# A three-helix minibinder on the helical face and C-terminal tail of a Streptomyces glycosyltransferase

## The surface covered

The surface covered by the binder combined a long, largely hydrophobic helix with two flanking loop regions, one of them the C-terminal tail. It belonged to a glycosyltransferase family 4 protein from an unclassified Streptomyces, and the sequence may represent one domain of it.

Target sequence: MVTLNGSTVAKGADVLAQVADRMLETRFLMVRAAGHTPDGPLPPNVVVADRTDPRYVYAQTRVLLMPSTTESYGRAGVEAMLSGIPVLAAPLPGIREALGTAATYILREDTDRWVAELHRLSGPAAYGAASAGSRAHAEALDYAQNIREFEAMCRRLCSPTALTPRACHFR

The binder was an 80-residue minibinder of three helices.

Starting binder sequence: MLSKEEKLRIRKFRANLFLAYVDEIVEDEEEMEKYIEDFKKLYVAFLREKIPKLSKEKAEEIAEEAIIMLIKYIKVLKKQ

A model of the two together, with the target as the first chain:
């Protein structure tokens, strides 16, 4: 399915509804916070699911949409890319830094472009290239290694005392 | 002068730290400022460990830019 990880206009519920209405043959997945009533009306080809383990969501996802008006950094995009999922996103500064050239950036109001890119990605060759690019980008970040090394350094510097490990508290 | 590769590594380190930590929400600016100052000191130490030719002054400059970006991203979260 083509997935939106969110159910508010801020996450792009309006863009999802507009795109889905123009692609009635395609199934779309909207993942919501439990109990949230999605912003605005939804076409019949949008399935609404409660937020759950991200791995379950990505197992059902062929393409991730991030048509946000606001976004902190785009962690969901990097997680999708680790699974080889292509990402179409609004060109927000945090998303651009996180996803680099591996994502396709589309202005929120350019519904024709969202539809055209989803049609292009229905082709096996185009999808394979985008999927490989996503995976390569996410793997090149070396996230697990670099965070492990950063946290090990923090423990060294905070033992026996001098710095509080507040970087570890940001989680 | 930092090479293209070193600049890319610094950008990658920043992205990794933001992915790990930017989603935390602090309710008031005074608590956030305390966490950010400690985070800046640790990030300076990390940069210098990973790129030994970085001077302390240059590493502090890089870390300050990262802190400015982090504050902007946290403020976006508060408005959602």
């Amino acid at each position: 399915m083509v997935t939106l990880n969110g159910s508010t206009v801020a996450k792009g519920a309006d863009v999802l509804a507009q795109v889905a209405d123009r692609m009635l043959e395609t199934r779309f997945l909207m993942v919501r916070a439990a109990g949230h009533t999605p912003d605005g009306p939804l076409p019949p080809n949008v399935v609404v699911a409660d937020r759950t383990d991200p791995r379950y969501v990505y197992a059902q996802t062929r393409v991730l949409l991030m048509p946000s008006t606001t976004e902190s950094y785009g962690r969901a995009g990097v997680e999708a890319m680790l699974s080889g999922i292509p990402v179409l996103a609004a060109p927000l500064p945090g998303i651009r830094e996180a996803l680099g050239t591996a994502a396709t950036y589309i202005l929120r109001e350019d519904t024709d472009r969202w539809v055209a890119e989803l049609h292009r990605l229905s082709g096996p060759a185009a999808y394979g290239a985008a999927s490989a690019g996503s995976r390569a980008h996410a793997e090149a970040l070396d996230y697990a290694q670099n965070i492990r090394e950063f946290e090990a350094m923090c423990r060294r510097l905070c033992s026996p005392t001098a710095l509080t490990p507040r970087a570890c508290h940001f989680r | 002068m930092l090479s293209k590769e070193e600049k890319l590594r610094i950008r990658k380190f920043r992205a990794n730290l933001f992915l790990a930590y930017v989603d935390e929400i602090v309710e008031d600016e005074e608590e956030m400022e305390k966490y950010i100052e400690d985070f800046k000191k640790l990030y300076v130490a990390f940069l210098r460990e990973k790129i030994p030719k970085l001077s302390k002054e240059k590493a502090e400059e890089i870390a300050e830019e990262a802190i400015i970006m982090l504050i902007k991203y946290i403020k976006v979260l508060k408005k959602q």

In the starting model, helices 1 and 2 lay along the target helix bearing Tyr143, Ile147, Phe150 and Met153. Helix 3 met the loop around Ser72 and Tyr73, and Tyr35 of helix 2 reached Arg166 in the tail. Charged pairs framed the contact: binder Arg14 with target Glu97, Lys50 with Glu149, and Glu49 with Arg156. All structures and all outcomes described here were computed by a model; none was measured at the bench.

## Helices 1 and 2 at the charged margins

The first candidate combined Asp23 to Leu with Tyr43 to Lys. Asp23, on helix 1, made only slight contact with target Ser72 and Arg75, and Tyr43, on helix 2, grazed Phe150. Incorporating this pair of mutations was predicted to reduce affinity greatly. The model gave no dependable placement for either new side chain. Leucine cannot offer Arg75 a negative charge, which may have contributed, but the two effects were not separated.

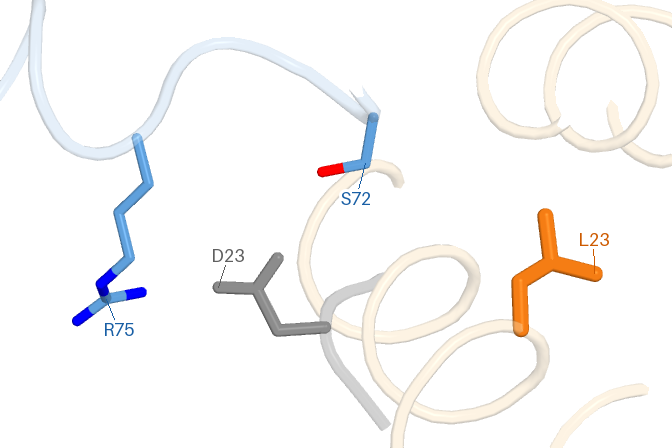
Close-up of Asp23 to Leu, laid onto the earlier design's pose, with the old side chain in gray, the new one in orange and target residues Ser72 and Arg75 in blue. Dashes in these pictures mark polar contacts in a single prediction; the discussion ignores those that don't recur across predictions.

The next candidate carried Tyr35 to Phe and Lys50 to Gly, both on helix 2. Tyr35 packed against target Arg166, while Lys50 formed a salt bridge with Glu149. With these mutations, the predicted hold of the binder on the target loosened greatly. Phe35 packed on Leu163 instead, Gly50 made no lasting contact, and the binder shifted, losing the hydrogen bond from Tyr21 to Glu151. Loss of the charge opposite Glu149 was a plausible contributor.

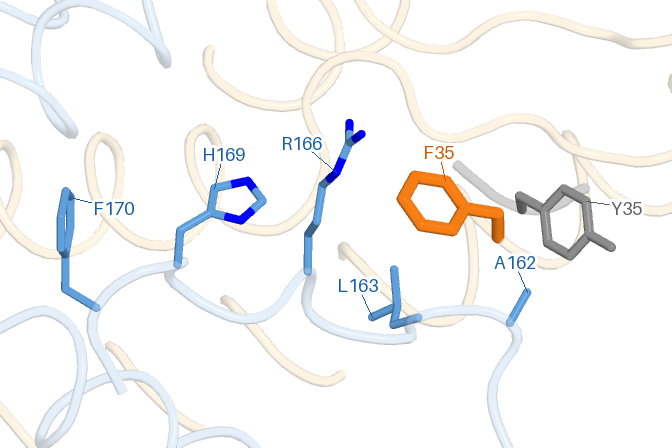
Close-up of Tyr35 to Phe, with target residues Ala162, Leu163, Arg166, His169 and Phe170.

## Helix 3 beside the Ser72 loop

Lys50 to Phe was then paired with Tyr73 to Phe on helix 3. Lys50 still bridged to Glu149 in the incumbent, and binder Tyr73 packed on target Ser72, Tyr73 and Gly94. What happened to predicted binding with these mutations was that it went down. Phe50 came only marginally near Asn146, whereas Phe73 kept its packing on target Tyr73 and Gly94 and added Glu71. Since the ring at position 73 stayed largely engaged, the missing salt bridge seemed the likelier cause, though this remained an inference.

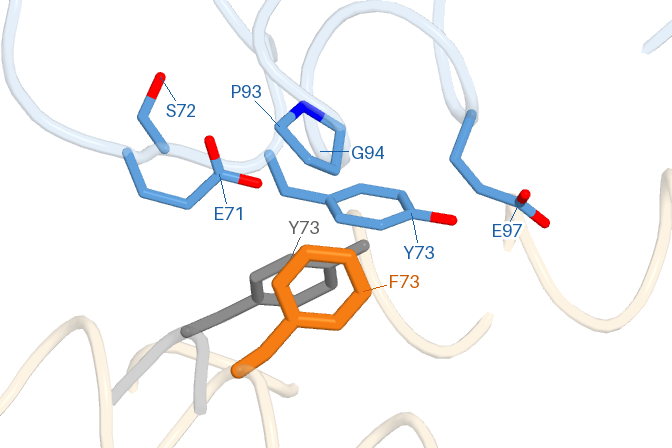
Close-up of Tyr73 to Phe, with target residues Glu71, Ser72, Tyr73, Pro93, Gly94 and Glu97.

Phe13 to Tyr, on helix 1, was combined with Val76 to Ile, on helix 3. Phe13 packed on target Asn146 and Val76 on Thr70. In comparison to the incumbent, the binder carrying both mutations showed a predicted gain in affinity for the target, and both were carried forward. Tyr13 still packed on Asn146, while Ile76 reached Glu71 and Ser72. Elsewhere, Arg11 gained a salt bridge with Glu97. The bulkier isoleucine may have filled the loop contact better, but the pair was not tested apart.

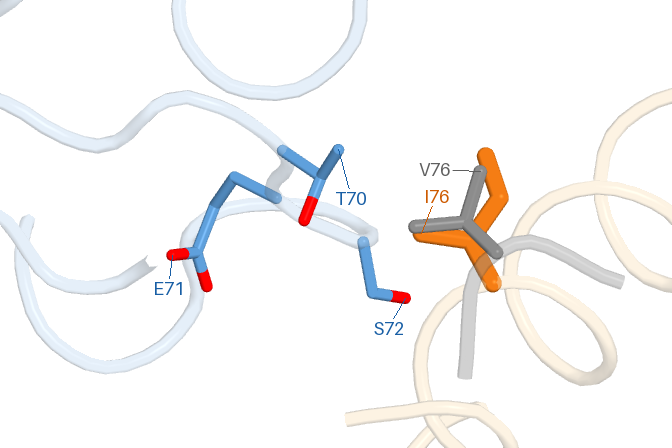
Close-up of Val76 to Ile, with target residues Thr70, Glu71 and Ser72.

From this new incumbent, Ile25 to Asn on helix 1 was joined to Met69 to Pro on helix 3. Ile25 touched target Arg166 lightly, and Met69 had a similarly slight contact with Glu97. Incorporating the two was predicted to reduce affinity greatly, and no reliable interface could be read from the model. Proline commonly disrupts helices, so damage to helix 3 was a reasonable suspicion.

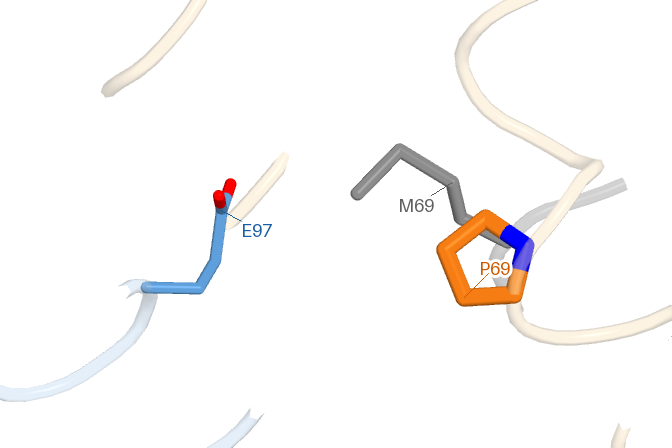
Close-up of Met69 to Pro, laid onto the earlier design's pose, with target residue Glu97.

## The hydrophobic centre

Ala20 to Leu, on helix 1, was tried with Tyr43 to Val, on helix 2. Ala20 packed closely on target Tyr143 and Ile147; Tyr43 only brushed Phe150. With these mutations, the binder's predicted hold on the target loosened greatly. Neither replacement had a trustworthy position. Leucine is much larger than alanine and may have been too bulky for the site beside Tyr143 and Ile147.

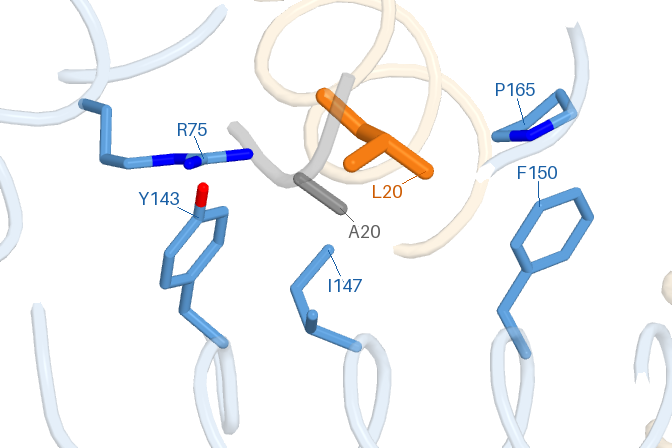
Close-up of Ala20 to Leu, with target residues Arg75, Tyr143, Ile147, Phe150 and Pro165.

Phe18 to Tyr and Phe46 to Leu altered two aromatic residues, on helices 1 and 2 respectively. Phe18 packed on target Tyr73 and Glu97, and Phe46 on Glu149, Phe150 and Met153. What happened to predicted binding with this pair was that it fell sharply. The model again offered no secure contacts for the variant. Leucine lacks the aromatic ring that Phe46 presented to Phe150, one possible reason for the loss.

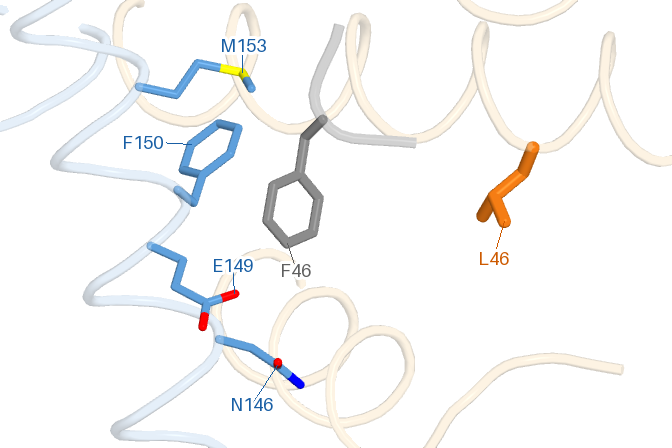
Close-up of Phe46 to Leu, laid onto the earlier design's pose, with target residues Asn146, Glu149, Phe150 and Met153.

Tyr13 to Phe, which restored the original residue, accompanied Tyr35 to Lys. Tyr13 packed on target Asn146 and Tyr35 on Arg166. In comparison to the incumbent, the binder carrying these mutations showed a predicted gain in affinity for the target, and it became the new incumbent. Phe13 kept its contact with Asn146, and Lys35 packed on Ala162. Lys12 regained a hydrogen bond to the backbone of Ala140, but Asp38 and Phe39 lost their packing on Phe170 and Pro165. This mixed exchange did not clearly explain the gain.

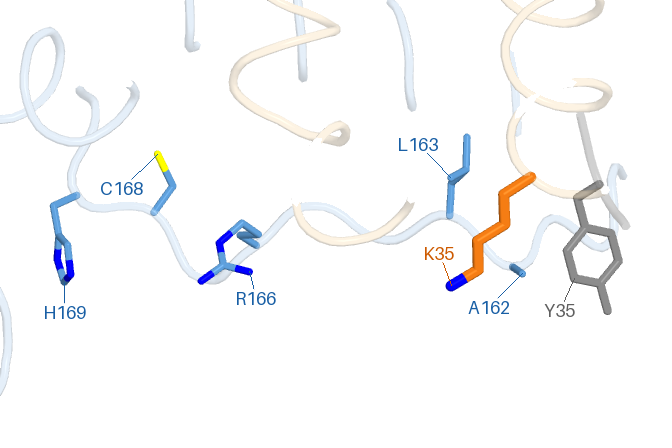
Close-up of Tyr35 to Lys, with target residues Ala162, Leu163, Arg166, Cys168 and His169.

## The length of helix 1

Leu17 to Phe and Asp23 to Gln both fell on helix 1. Leu17 packed on target Phe150. Asp23 now hydrogen-bonded to Ser72 and formed a salt bridge with Arg166. Incorporating both was predicted to reduce affinity. Phe17 packed on Ile147 as well as Phe150, yet Gln23 retained only a faint contact with Arg75. Glutamine is uncharged and cannot replace aspartate's salt bridge, which may have outweighed the added packing.

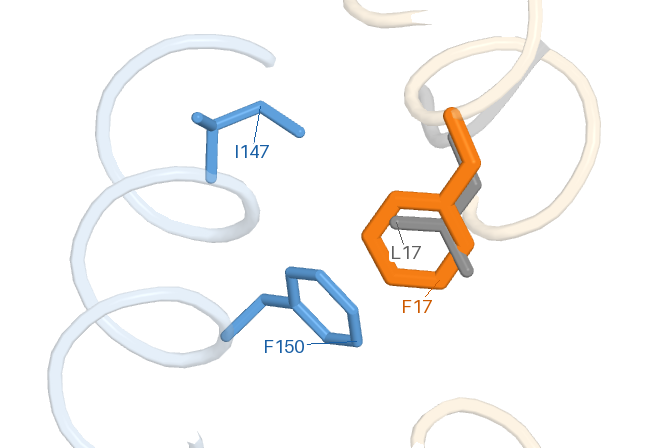
Close-up of Leu17 to Phe, with target residues Ile147 and Phe150.

Lys12 to Thr and Leu19 to Met came next, also on helix 1. Lys12 hydrogen-bonded to the backbone of target Ala140, and Leu19 packed on Tyr73, Arg75, Val78, Tyr143 and Phe170. With these mutations, the predicted hold on the target loosened. Thr12 packed on Leu141 without the former hydrogen bond; Met19 gained Ala98 but lost its packing on Arg75 and Phe170. The shorter, uncharged threonine may have cost a useful polar contact.

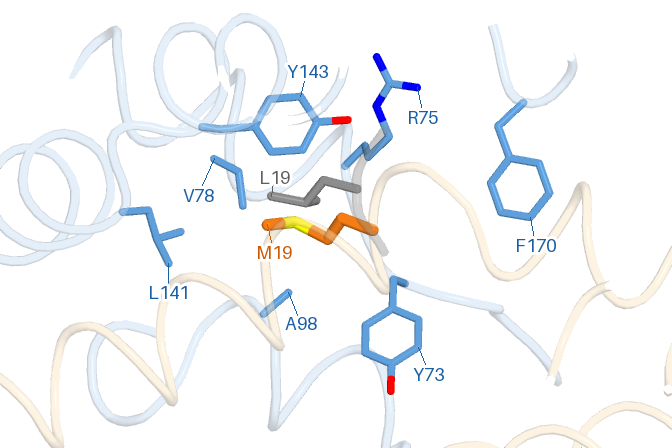
Close-up of Leu19 to Met, with target residues Tyr73, Arg75, Val78, Ala98, Leu141, Tyr143 and Phe170.

Glu27 to Leu was paired with Tyr43 to His. Glu27 made no lasting contact with the target, and Tyr43 lay at the fringe of Phe150. What happened to predicted binding was a steep decline. No dependable contacts were available for the new residues, and the slight roles of the old ones left the size of the loss unexplained.

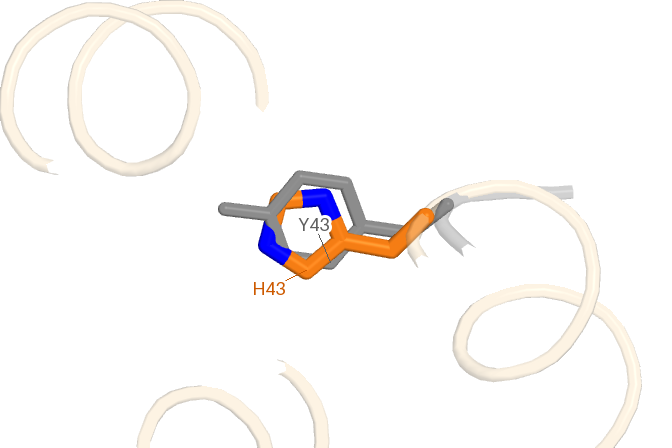
Close-up of Tyr43 to His, where no target residue is close enough to be drawn.

## Anchors between the helix and the tail

Tyr21 to Leu, on helix 1, was combined with Ala45 to His, on helix 2. Tyr21 packed on target Phe150, Leu163, Thr164 and Pro165 and hydrogen-bonded to Glu151, while Ala45 packed on Met153. In comparison to the incumbent, the binder with both mutations showed a large predicted loss of affinity for the target. Its interface could not be placed reliably. Leucine has neither tyrosine's ring nor its hydroxyl, so it could not preserve the hydrogen bond to Glu151.

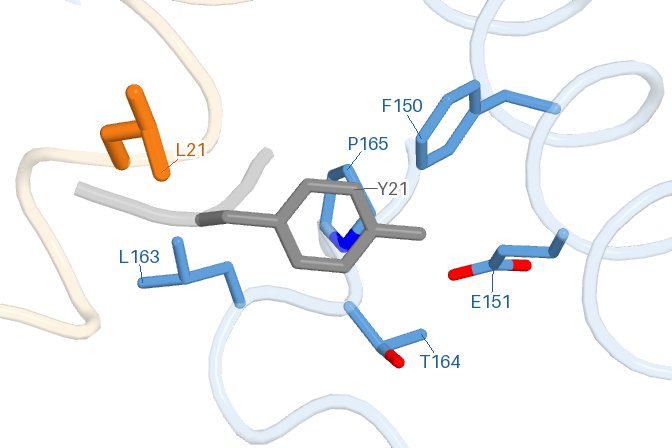
Close-up of Tyr21 to Leu, with target residues Phe150, Glu151, Leu163, Thr164 and Pro165.

Arg14 to Leu and Ala20 to Ser again altered helix 1. Arg14 held target Glu97 through a salt bridge, and Ala20 packed on Tyr143 and Ile147. Incorporating these mutations was predicted to reduce affinity greatly, with no settled arrangement of either replacement. Leucine could not pair with Glu97, a probable but unisolated cause.

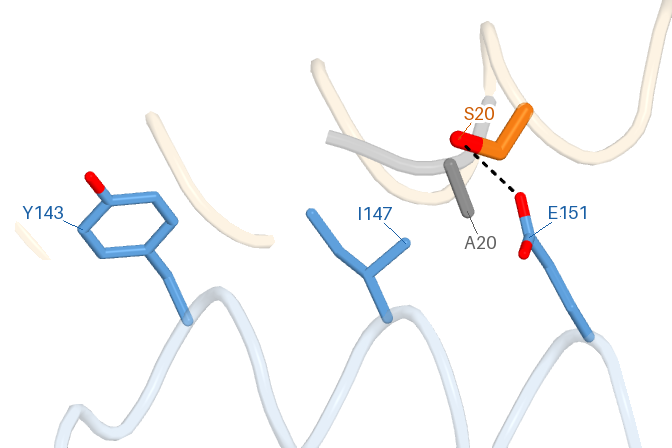
Close-up of Ala20 to Ser, with target residues Tyr143, Ile147 and Glu151.

Ala20 to Val was tried with Ile76 to Leu on helix 3. Ala20 packed on target Tyr143 and Ile147, and Ile76 on Pro93. With these mutations, the predicted hold of the binder loosened greatly. Val20 retained Ile147 but not Tyr143, and Leu76 lost lasting contact altogether. Valine's extra bulk may have suited the position poorly.

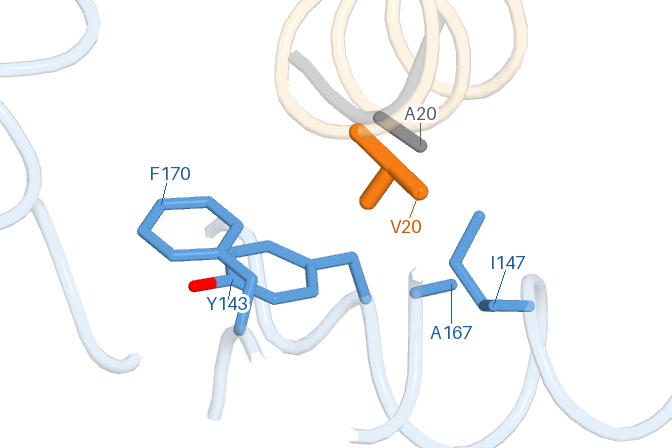
Close-up of Ala20 to Val, with target residues Tyr143, Ile147, Ala167 and Phe170.

Asp23 to Glu was joined to Met69 to Arg. Asp23 hydrogen-bonded to target Ser72 and bridged to Arg166, while Met69 packed on Glu97. What happened to predicted binding was that it dropped markedly. Arg69 formed a salt bridge with Glu97, but Glu23 made no steady contact. Although glutamate keeps the negative charge, its longer side chain may not have fitted where aspartate did.

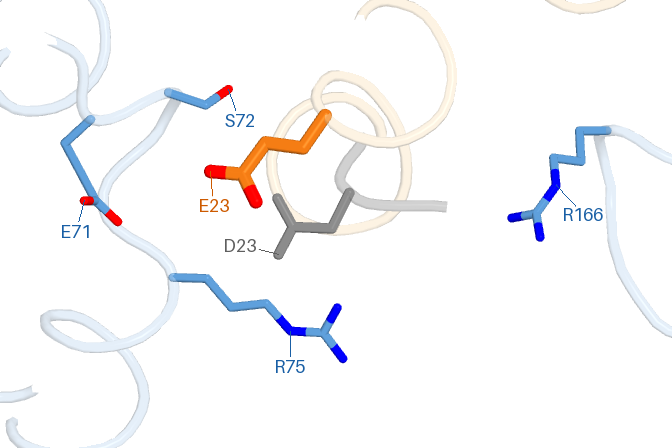
Close-up of Asp23 to Glu, with target residues Glu71, Ser72, Arg75 and Arg166.

## The assembled interface

The best design overall was the incumbent that carried Tyr35 to Lys and Val76 to Ile relative to the start, with Phe13 restored. Its predicted affinity was far better than that of the starting binder.

Final binder sequence: MLSKEEKLRIRKFRANLFLAYVDEIVEDEEEMEKKIEDFKKLYVAFLREKIPKLSKEKAEEIAEEAIIMLIKYIKILKKQ

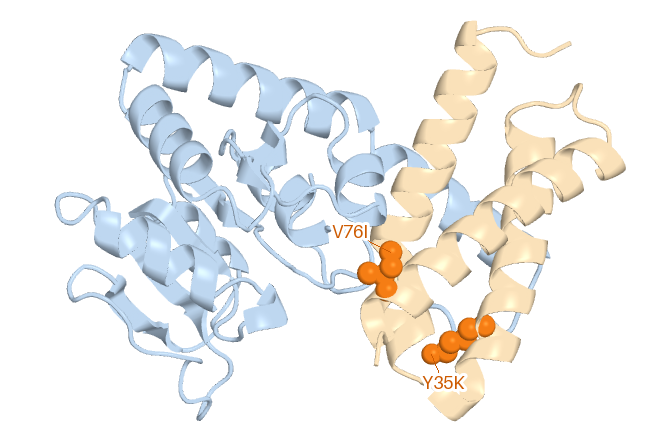
The whole final complex, with the target in pale blue, the binder in pale orange and the side chains that differ from the start as orange spheres.

## What this target wants from a binder

The predictions favoured a hydrophobic centre with specific polar anchors around it. Against the target helix, Leu17, Leu42 and Phe46 supplied nonpolar packing around Phe150, and Tyr21 added a hydrogen bond to Glu151. Small alanine was favoured at position 20: leucine, serine and valine all accompanied large losses, though always alongside another mutation.

At the margins, charge needed a matching partner. Arg14 faced Glu97, Lys50 faced Glu149, and Asp23 served Ser72 and Arg166. Replacing Asp23 with leucine, glutamine or glutamate never helped, so negative charge alone appeared insufficient. Lys12 was best retained for its hydrogen bond to the backbone of Ala140.

Position 35 accepted lysine in an improved pair, and position 76 favoured isoleucine over valine in another; together these two changes separated the final design from the start. Position 13 accommodated either phenylalanine or tyrosine. The predictions advised against proline or arginine at position 69 and against casual replacement of Tyr43, despite its slight contact. Because mutations were tested in pairs, these remain cautious preferences rather than isolated effects.